# Design review: a nanobody against a Bacillales acyl-CoA thioester hydrolase

Target, acyl-CoA thioester hydrolase: MPLTTTLQVRFNECDGLGHVNNAVYYTYMETARIELFQMLDPEMDLNDWKLIVASTSCEYKSQASFAQWLKVTTEAERIGNSSFTLLHRISDLKTDELIAVGRAVLVHYDYRRQRSLPLTKEMRNTLQSLQLPQ

Starting nanobody (VHH): QVQLVESGGRLVQTGGSLRLSCAASGDTFSILLYGWFRQAPGKEREFVAAIFTLSGNTYYADSVAGRFTISRDNAKNTVALQMNSLKPEDTAIYYCAALARIGAGQYKTYWGQGTQVTVSS

In silico complex, binder last:
């Protein structure tokens, strides 16, 4: 089942035309990722998880506006040995109109040793639960 | 840098209520979520509750769900934990925590010094 995060567009997130600034969509996706991390490690200690965001991307489909309610759905698109790719869809909460689609590649990483680590069984199990069936 | 200061811990009777407060200062704009954790003597620190700053979503440990409520006052940069129906098992040092962004894809958890809650039978 995909993870869903609901949020409302704030005034300071919009440009002079009343539309959400493109860079702000990355913040919406980041919030959704951190909610996933809370589910994976409720100790709220990302250093123990040792996750690094290696890349993010976003494709803009339509505009969002001040006070609009959005939902961000998150699914695991790919699960590797030490890394995984999350797919984020941002849509209108009421209409399901697609606003943006983004991806984030995360790596299980040991900062002290500066090397990747295999995903744990717990990480893998949680990520598999976020995969859509083919 | 983020600093967190908890307050409100004290001795209460079983069945009683208590409200803890956590004041955040420093680079509070970077904070993505606040949490409460607790540590009883001889036990590992355990998660109690969390609140996300952007979504407002809240999460609770099973042992406190329905009895504790985390809330946030954005204007004052404070986070509160309302604790109702307290049990002796809730006796612990309660810590406020904040997860903050410190760089591109990098995060750090900041901790307060703790406040003691003691629930007598």
């Amino acid at each position: 089942m995909p993870l869903t995060t609901t949020l409302q567009v704030r005034f300071n997130e919009c440009d002079g035309l009343g539309h959400v600034n493109n860079a702000v969509y990355y913040t919406y996706m980041e919030t959704a990722r951190i909610e996933l991390f809370q589910m994976l490690d409720p100790e709220m200690d990302l250093n123990d998880w040792k996750l690094i965001v290696a890349s993010t991307s976003c494709e803009y489909k339509s505009q969002a506006s001040f006070a609009q309610w959005l939902k961000v759905t998150t699914e695991a698109e790919r699960i590797g040995n030490s890394s995984f790719t999350l797919l984020h869809r941002i849509s209108d909460l009421k209409t399901d109109e697609l606003i943006a689609v983004g991806r984030a590649v995360l790596v299980h990483y040991d900062y002290r040793r500066q090397r990747s680590l295999p995903l744990t069984k717990e990480m893998r199990n949680t990520l598999q639960s976020l995969q859509l069936p083919q | 840098q983020v600093q967190l200061v908890e307050s409100g811990g004290r001795l209460v009777q079983t069945g009683g209520s208590l409200r803890l407060s956590c004041a955040a200062s420093g680079d509070t704009f970077s904070i993505l979520l606040y949490g409460w954790f607790r540590q009883a003597p001889g036990k590992e620190r355990e998660f109690v509750a969390a609140i996300f700053t952007l979504s407002g979503n809240t999460y609770y440990a099973d042992s406190v769900a329905g009895r504790f409520t985390i809330s946030r006052d954005n204007a004052k940069n404070t986070v509160a934990l309302q604790m109702n129906s307290l049990k002796p098992e809730d006796t612990a040092i309660y810590y406020c925590a904040a997860l903050a962004r410190i760089g591109a894809g990098q995060y750090k958890t900041y901790w307060g010094q703790g406040t003691q809650v003691t629930v007598s039978s």

The site centred on a helical stretch of the target from T27 to M39, where hydrophobic I34 lay between acidic E30 and E35. Around it were strand residues T5 to L7 and L51 to V53, loop residues R10, P42, E43 and Y111, and helical D45 and L46. The starting nanobody met this surface with all three CDRs and part of its framework.

All structures and binding effects described here were computed, not measured in a laboratory. Each step was compared with the reference, the best design up to that point. Substitutions always belong to the binder, and numbering runs sequentially along each chain rather than following an antibody scheme.

## CDR2 and CDR3 on the central helix

Step 1 made L54I in CDR2, where the leucine rested against target T27, Y28 and T31. In the L54I variant, predicted recognition of the target was better. Isoleucine kept those contacts, and its backbone formed a hydrogen bond to target R10. Branching closer to the main chain may have settled the loop while preserving its hydrophobic fit. This design became the reference.

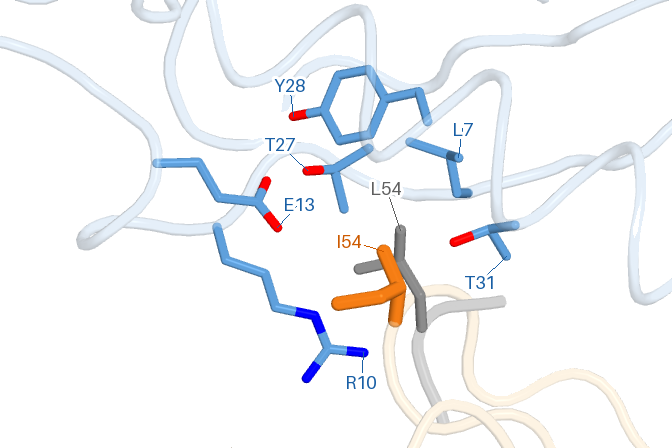
L54I near target R10, T27, Y28 and T31, with the old side chain in gray, the new one in orange and target residues in blue. In every panel, a dashed line is a polar contact in that particular model; the discussion ignores those that don't recur across predictions.

Step 2 combined S55R and R101P. Binder S55 had hydrogen-bonded to target E35, and R101 in CDR3 had formed a salt bridge with target E30. Following the pair, modelled binding was reduced. The new arginine made a salt bridge with target E35 and reached T5, T6 and T31, but the proline found no lasting partner, and binder F52 and I54 each lost some packing. Losing the E30 bridge or crowding CDR2 could have been responsible.

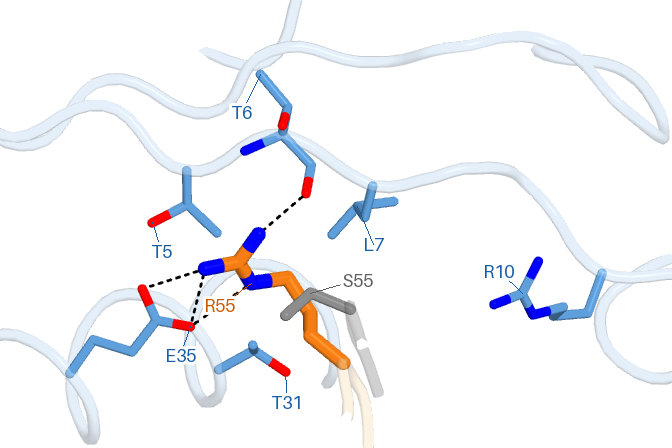
S55R beside target T5, T6, T31 and E35.

Step 3 paired S55K with G105W, replacing the same serine and a CDR3 glycine whose backbone hydrogen-bonded to that of target V53. The variant's computed affinity decreased sharply. No reliable bound arrangement emerged, so there were no contacts to interpret. Glycine allows backbone shapes that tryptophan resists, but the lysine could equally have been at fault.

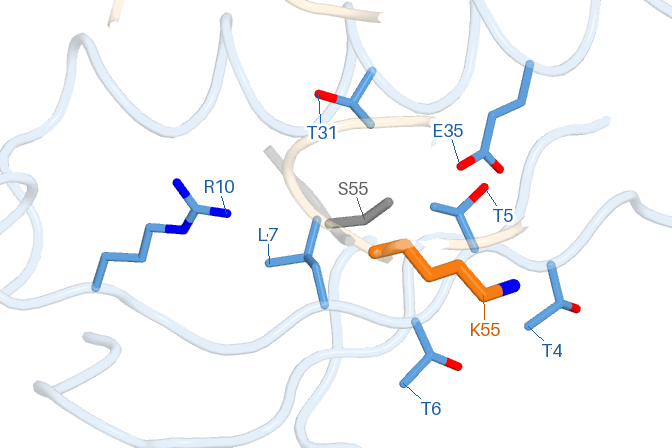
S55K with target T5, R10, T31 and E35.

Step 4 made Y107M in CDR3. The tyrosine had hydrogen-bonded to target E30 and lain against E30, I34 and L46. Predicted binding was essentially flat against the reference. Methionine retained the packing with target E30 and I34, while binder F37 and T109 picked up L46. A flexible hydrophobic chain, helped by those neighbours, apparently made up for the missing hydrogen bond. The reference kept its tyrosine.

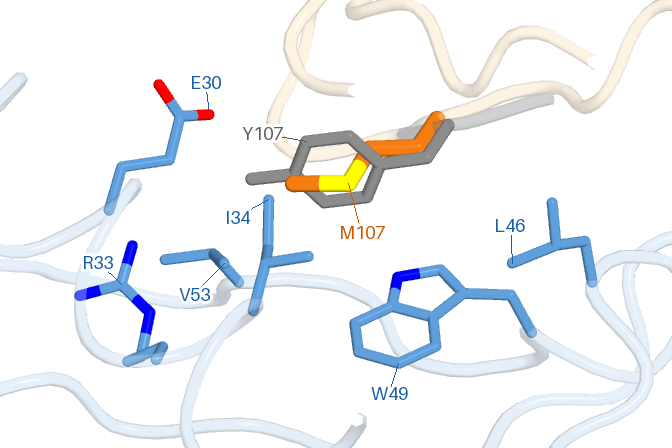
Y107M among target E30, I34, L46 and W49.

Step 5 introduced F52W and S55Y in CDR2. Binder F52 had covered target I34, E35 and Q38, and S55 had bonded to E35. In this variant, modelled recognition was much poorer. Tryptophan touched target T31 and I34, while tyrosine reached across R10, T27, Y28 and T31 and bonded to E13. Binder I54 lost target T27 and T31, and binder N57 lost its bond to E35. Together, the larger rings seem to have displaced the loop's existing contacts.

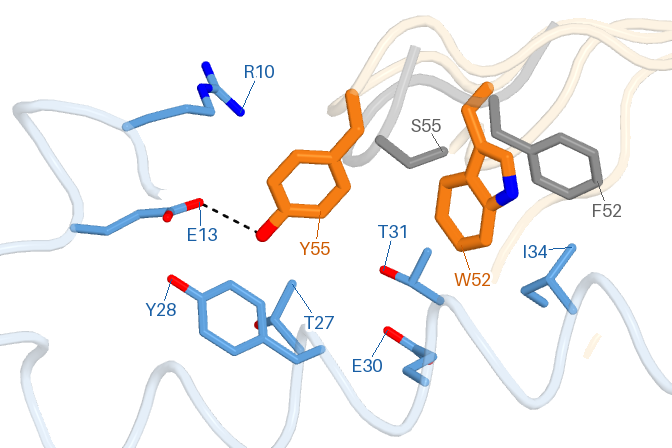
F52W and S55Y near target R10, E13, T27, T31 and I34.

## The CDR3 base and the E35 and E30 contacts

Step 6 made T109S near the end of CDR3, where threonine only grazed target D45 and N47. Following T109S, expected binding was about unaltered. Serine hydrogen-bonded to target N47 and the backbone of L46, and binder W111 also bonded to N47. Such peripheral bonds may do little more than replace bonds to water. The substitution was not kept.

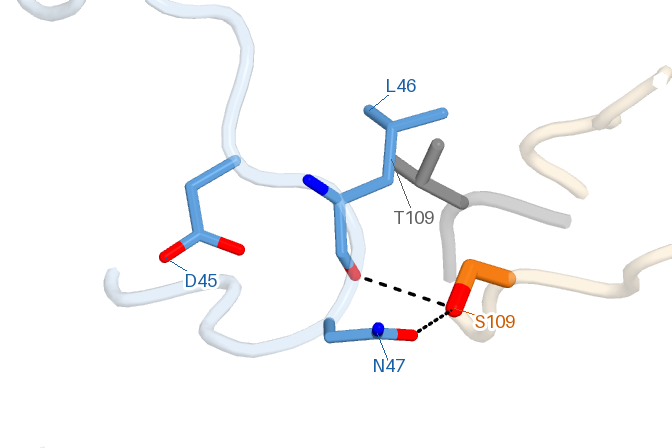
T109S beside target D45, L46 and N47.

Step 7 made N57Q in CDR2. The asparagine had hydrogen-bonded to target E35 and the backbone of T6. The variant's predicted affinity decreased. Glutamine leaned on target E35 but made neither bond, probably because its extra methylene carried the amide out of position.

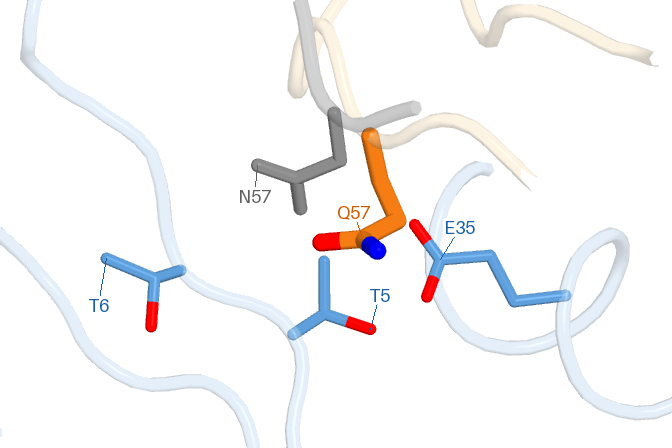
N57Q with target T5, T6 and E35.

Step 8 made Y107F, removing the hydroxyl from the ring that bonded to target E30 and also touched I34 and L46. Computed binding was down against the reference. Phenylalanine kept target E30 and I34 and contacted W49 in place of L46. The lost hydrogen bond was not a sufficient explanation, since methionine had lacked it too. A rigid ring may have been less able to adjust to the loss.

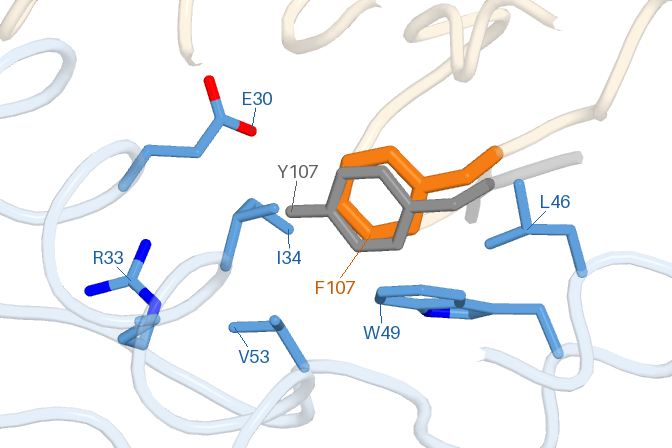
Y107F among target E30, I34, L46 and W49.

Step 9 combined L99S and Y107V in CDR3. Both original residues had touched target I34 and L46, and the tyrosine had also bonded to E30. In this variant, predicted recognition was far poorer. The complex could not be modelled with confidence. Shortening both side chains plausibly stripped hydrophobic cover from that patch, although their separate effects were unknown.

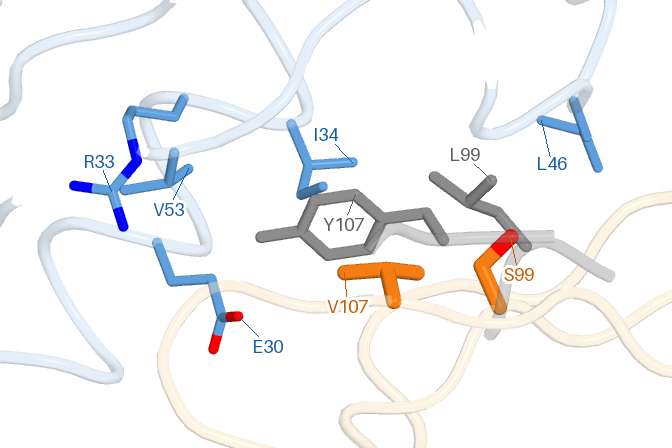
L99S and Y107V near target E30, I34 and L46.

Step 10 paired T53R with R101F. Binder T53 in CDR2 had only brushed target R10, whereas R101 held the salt bridge to E30. Following these substitutions, modelled binding was reduced. The new arginine made no persistent contact, phenylalanine merely lay against target E30, and binder I54 lost its backbone bond to R10. An acid left without its counter-charge was one possible cause, and an added positive charge near target R10 was another.

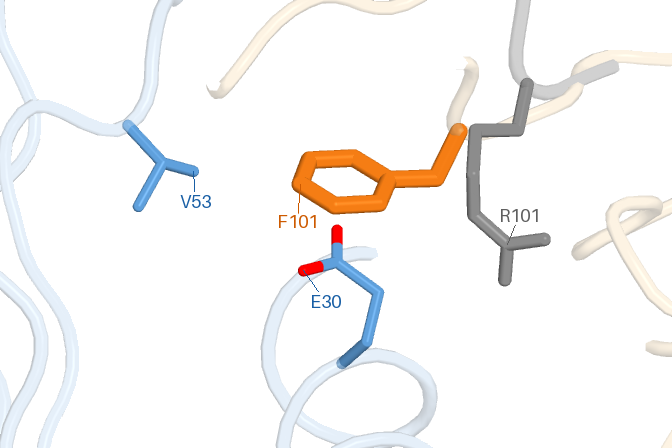
R101F with target E30 and V53.

Step 11 made N57S, shortening the residue that bonded to target E35 and the T6 backbone. The variant's computed affinity decreased. Serine kept the bond to target E35 but not to T6. Binder F52 also lost target Q38, and binder I54 lost its bond to R10, suggesting that CDR2 sat less well in this setting. The L54I design remained the reference.

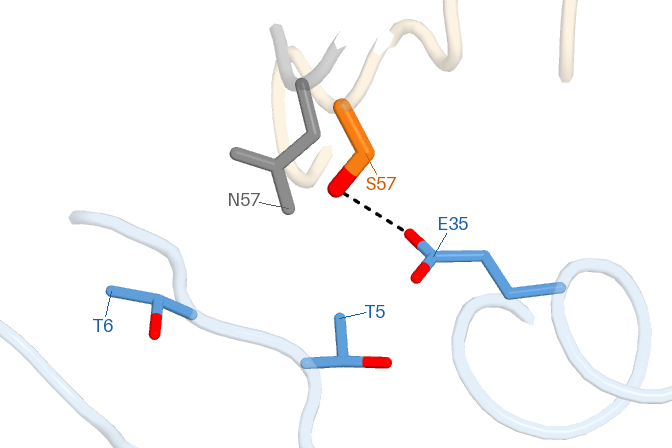
N57S beside target T5, T6 and E35.

## CDR1 and the surface around I34 and Q38

Step 12 introduced F29S and L33R in CDR1. Binder F29 had no consistent contact with the target, and L33 made only glancing contact with target I34. Predicted binding was up against the reference. Serine stayed out of the interface, while arginine hydrogen-bonded to target Q38. Binder F47 and Y59 gained packing against target Q38 and E35, respectively. A long hydrogen-bond donor seemed suited to this polar edge, but an indirect contribution from F29S could not be excluded. Both substitutions joined L54I in the new reference.

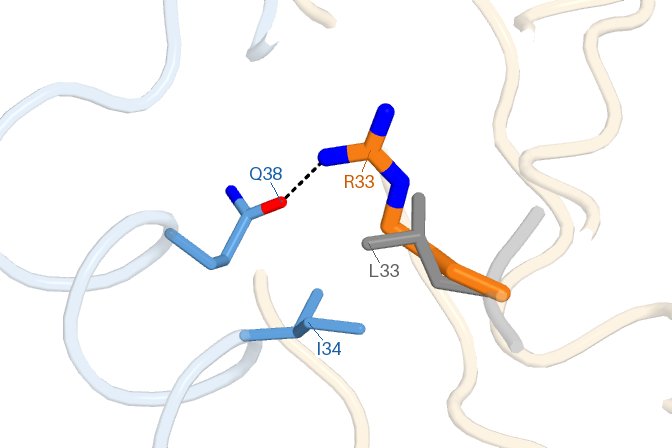
L33R near target I34 and Q38.

Step 13 made Y107D, again replacing the tyrosine that bonded to target E30 and covered I34 and L46. In the Y107D variant, expected recognition was much poorer. No credible binding mode was found. Aspartate would have removed hydrophobic bulk and set a negative charge near target E30, a likely double penalty.

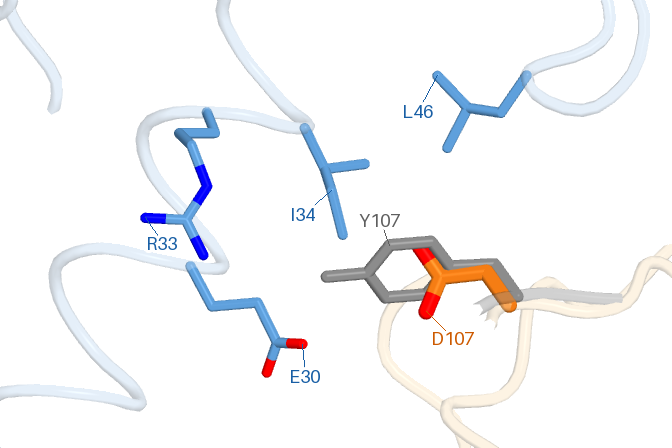
Y107D, laid onto the earlier design's pose, with target E30, R33, I34 and L46.

Step 14 combined F52S and R101Y. Binder F52 had lain across target I34, E35 and Q38, and R101 had both touched and paired its charge with E30. Following the pair, predicted binding was greatly reduced. The model gave no dependable placement for the nanobody. Giving up an aromatic contact and a salt bridge at once was the probable cause, with neither share separable.

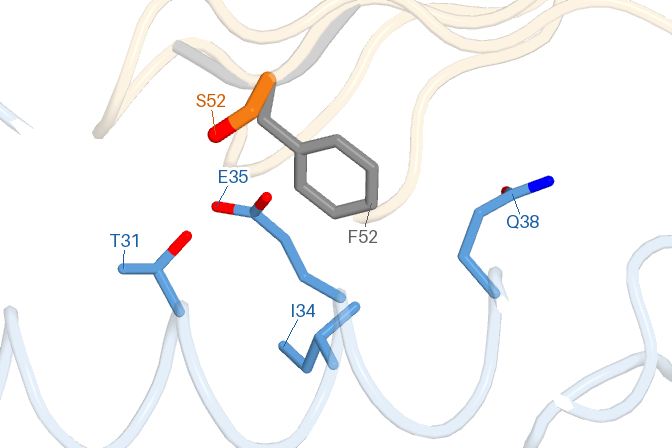
F52S, laid onto the earlier design's pose, with target T31, I34, E35 and Q38.

## CDR2 and CDR3 between the helix and the strands

Step 15 made I54T at the position nestled against target T27, Y28 and T31. The variant's modelled affinity decreased. The nanobody shifted, leaving threonine against target T5 with a backbone hydrogen bond to T6, and binder T53 lost its backbone bond to R10. Threonine branches like isoleucine but is smaller and polar, so this patch appeared to need hydrophobic bulk as well as shape.

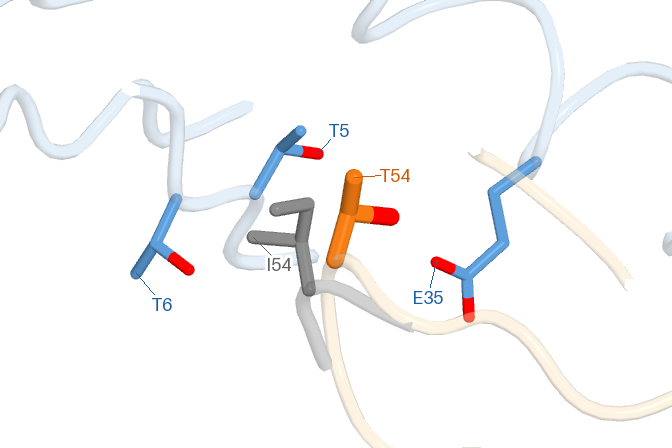
I54T near target T5, T6 and E35, with the old binder laid onto the new pose.

Step 16 made F52Q alone, replacing the ring that spanned target I34, E35 and Q38. Computed binding was far down against the reference. Glutamine retained only target I34, and binder Y107 lost its own contact with that residue. Added CDR3 contacts with target W49, I52 and V53 did not compensate. A narrow polar chain probably could not replace the broad hydrophobic face of phenylalanine.

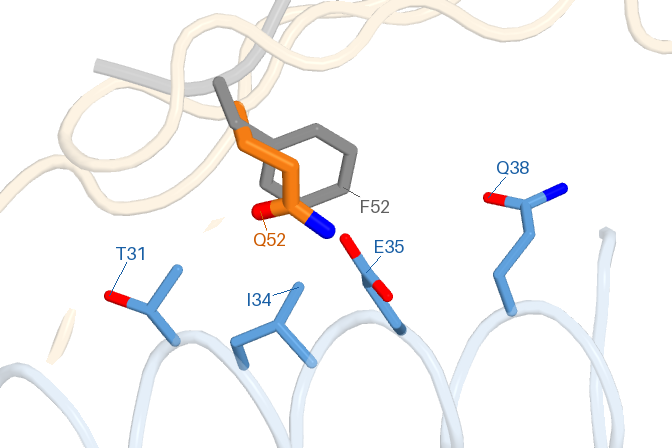
F52Q with target T31, I34, E35 and Q38.

Step 17 combined N57S and A104L. Binder N57 had bonded to target E35 and the T6 backbone, while A104 in CDR3 had scarcely reached target V53. In this variant, predicted recognition was better. Serine kept the bond to target E35, and leucine had no stable target contact. Elsewhere, binder R33 gained a salt bridge to target D45 and framework residues F37 and R45 met target L46, which binder L99 left. The contacts of the substituted residues did not explain the gain. N57S alone had scored as a loss on the earlier reference, so leucine may have reshaped CDR3, or the CDR1 changes may have altered the serine's effect. Both substitutions were kept.

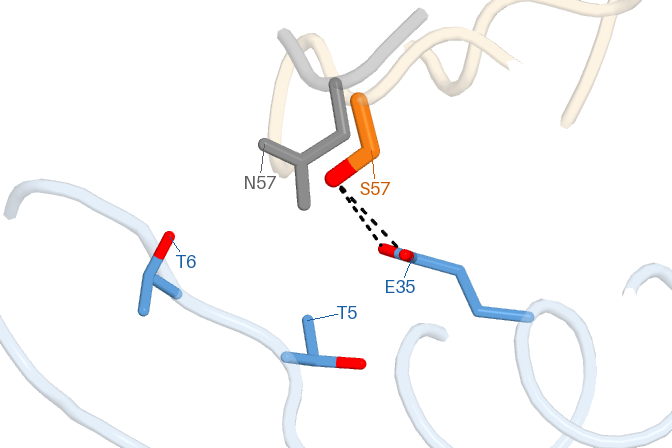
N57S with target T5, T6 and E35.

## The resulting complex

The best design carried F29S, L33R, L54I, N57S and A104L. It was predicted to bind far better than the starting nanobody, and its interface was modelled with confidence.

Final sequence: QVQLVESGGRLVQTGGSLRLSCAASGDTSSILRYGWFRQAPGKEREFVAAIFTISGSTYYADSVAGRFTISRDNAKNTVALQMNSLKPEDTAIYYCAALARIGLGQYKTYWGQGTQVTVSS

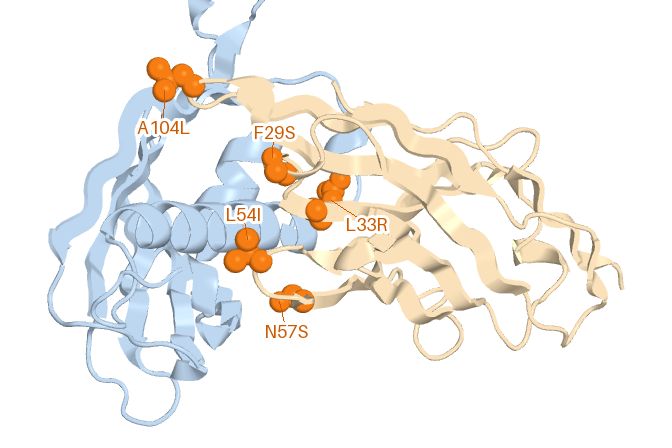
The whole final complex, with the target in pale blue, the binder in pale orange and side chains that differ from the start as orange spheres.

## What the target wants from a binder

The predictions favored hydrophobic contact along the central helix: phenylalanine at binder position 52 over target I34, E35 and Q38, and isoleucine at 54 against T27, Y28 and T31. Binder position 107 suited tyrosine, with methionine about equal and phenylalanine poorer.

Around this core, the favored designs supplied partners for the target's acids. Binder R101 and Y107 met target E30, binder S55, S57 and Y59 bonded to E35, and binder R33 reached Q38 and D45. Binder G105 paired with the backbone of target V53, while framework F37, R45, F47 and W111 covered the edge from target Q38 to L46. Position 57 needed a short hydrogen-bond donor, with the choice between asparagine and serine apparently depending on the rest of the design.

The predictions argued against polar replacements at binder positions 52 and 54, an acid at 107 and glutamine at 57. Enlarging S55, replacing R101 or G105, and shrinking L99 also accompanied predicted losses, but only in paired substitutions, so those cautions were less certain.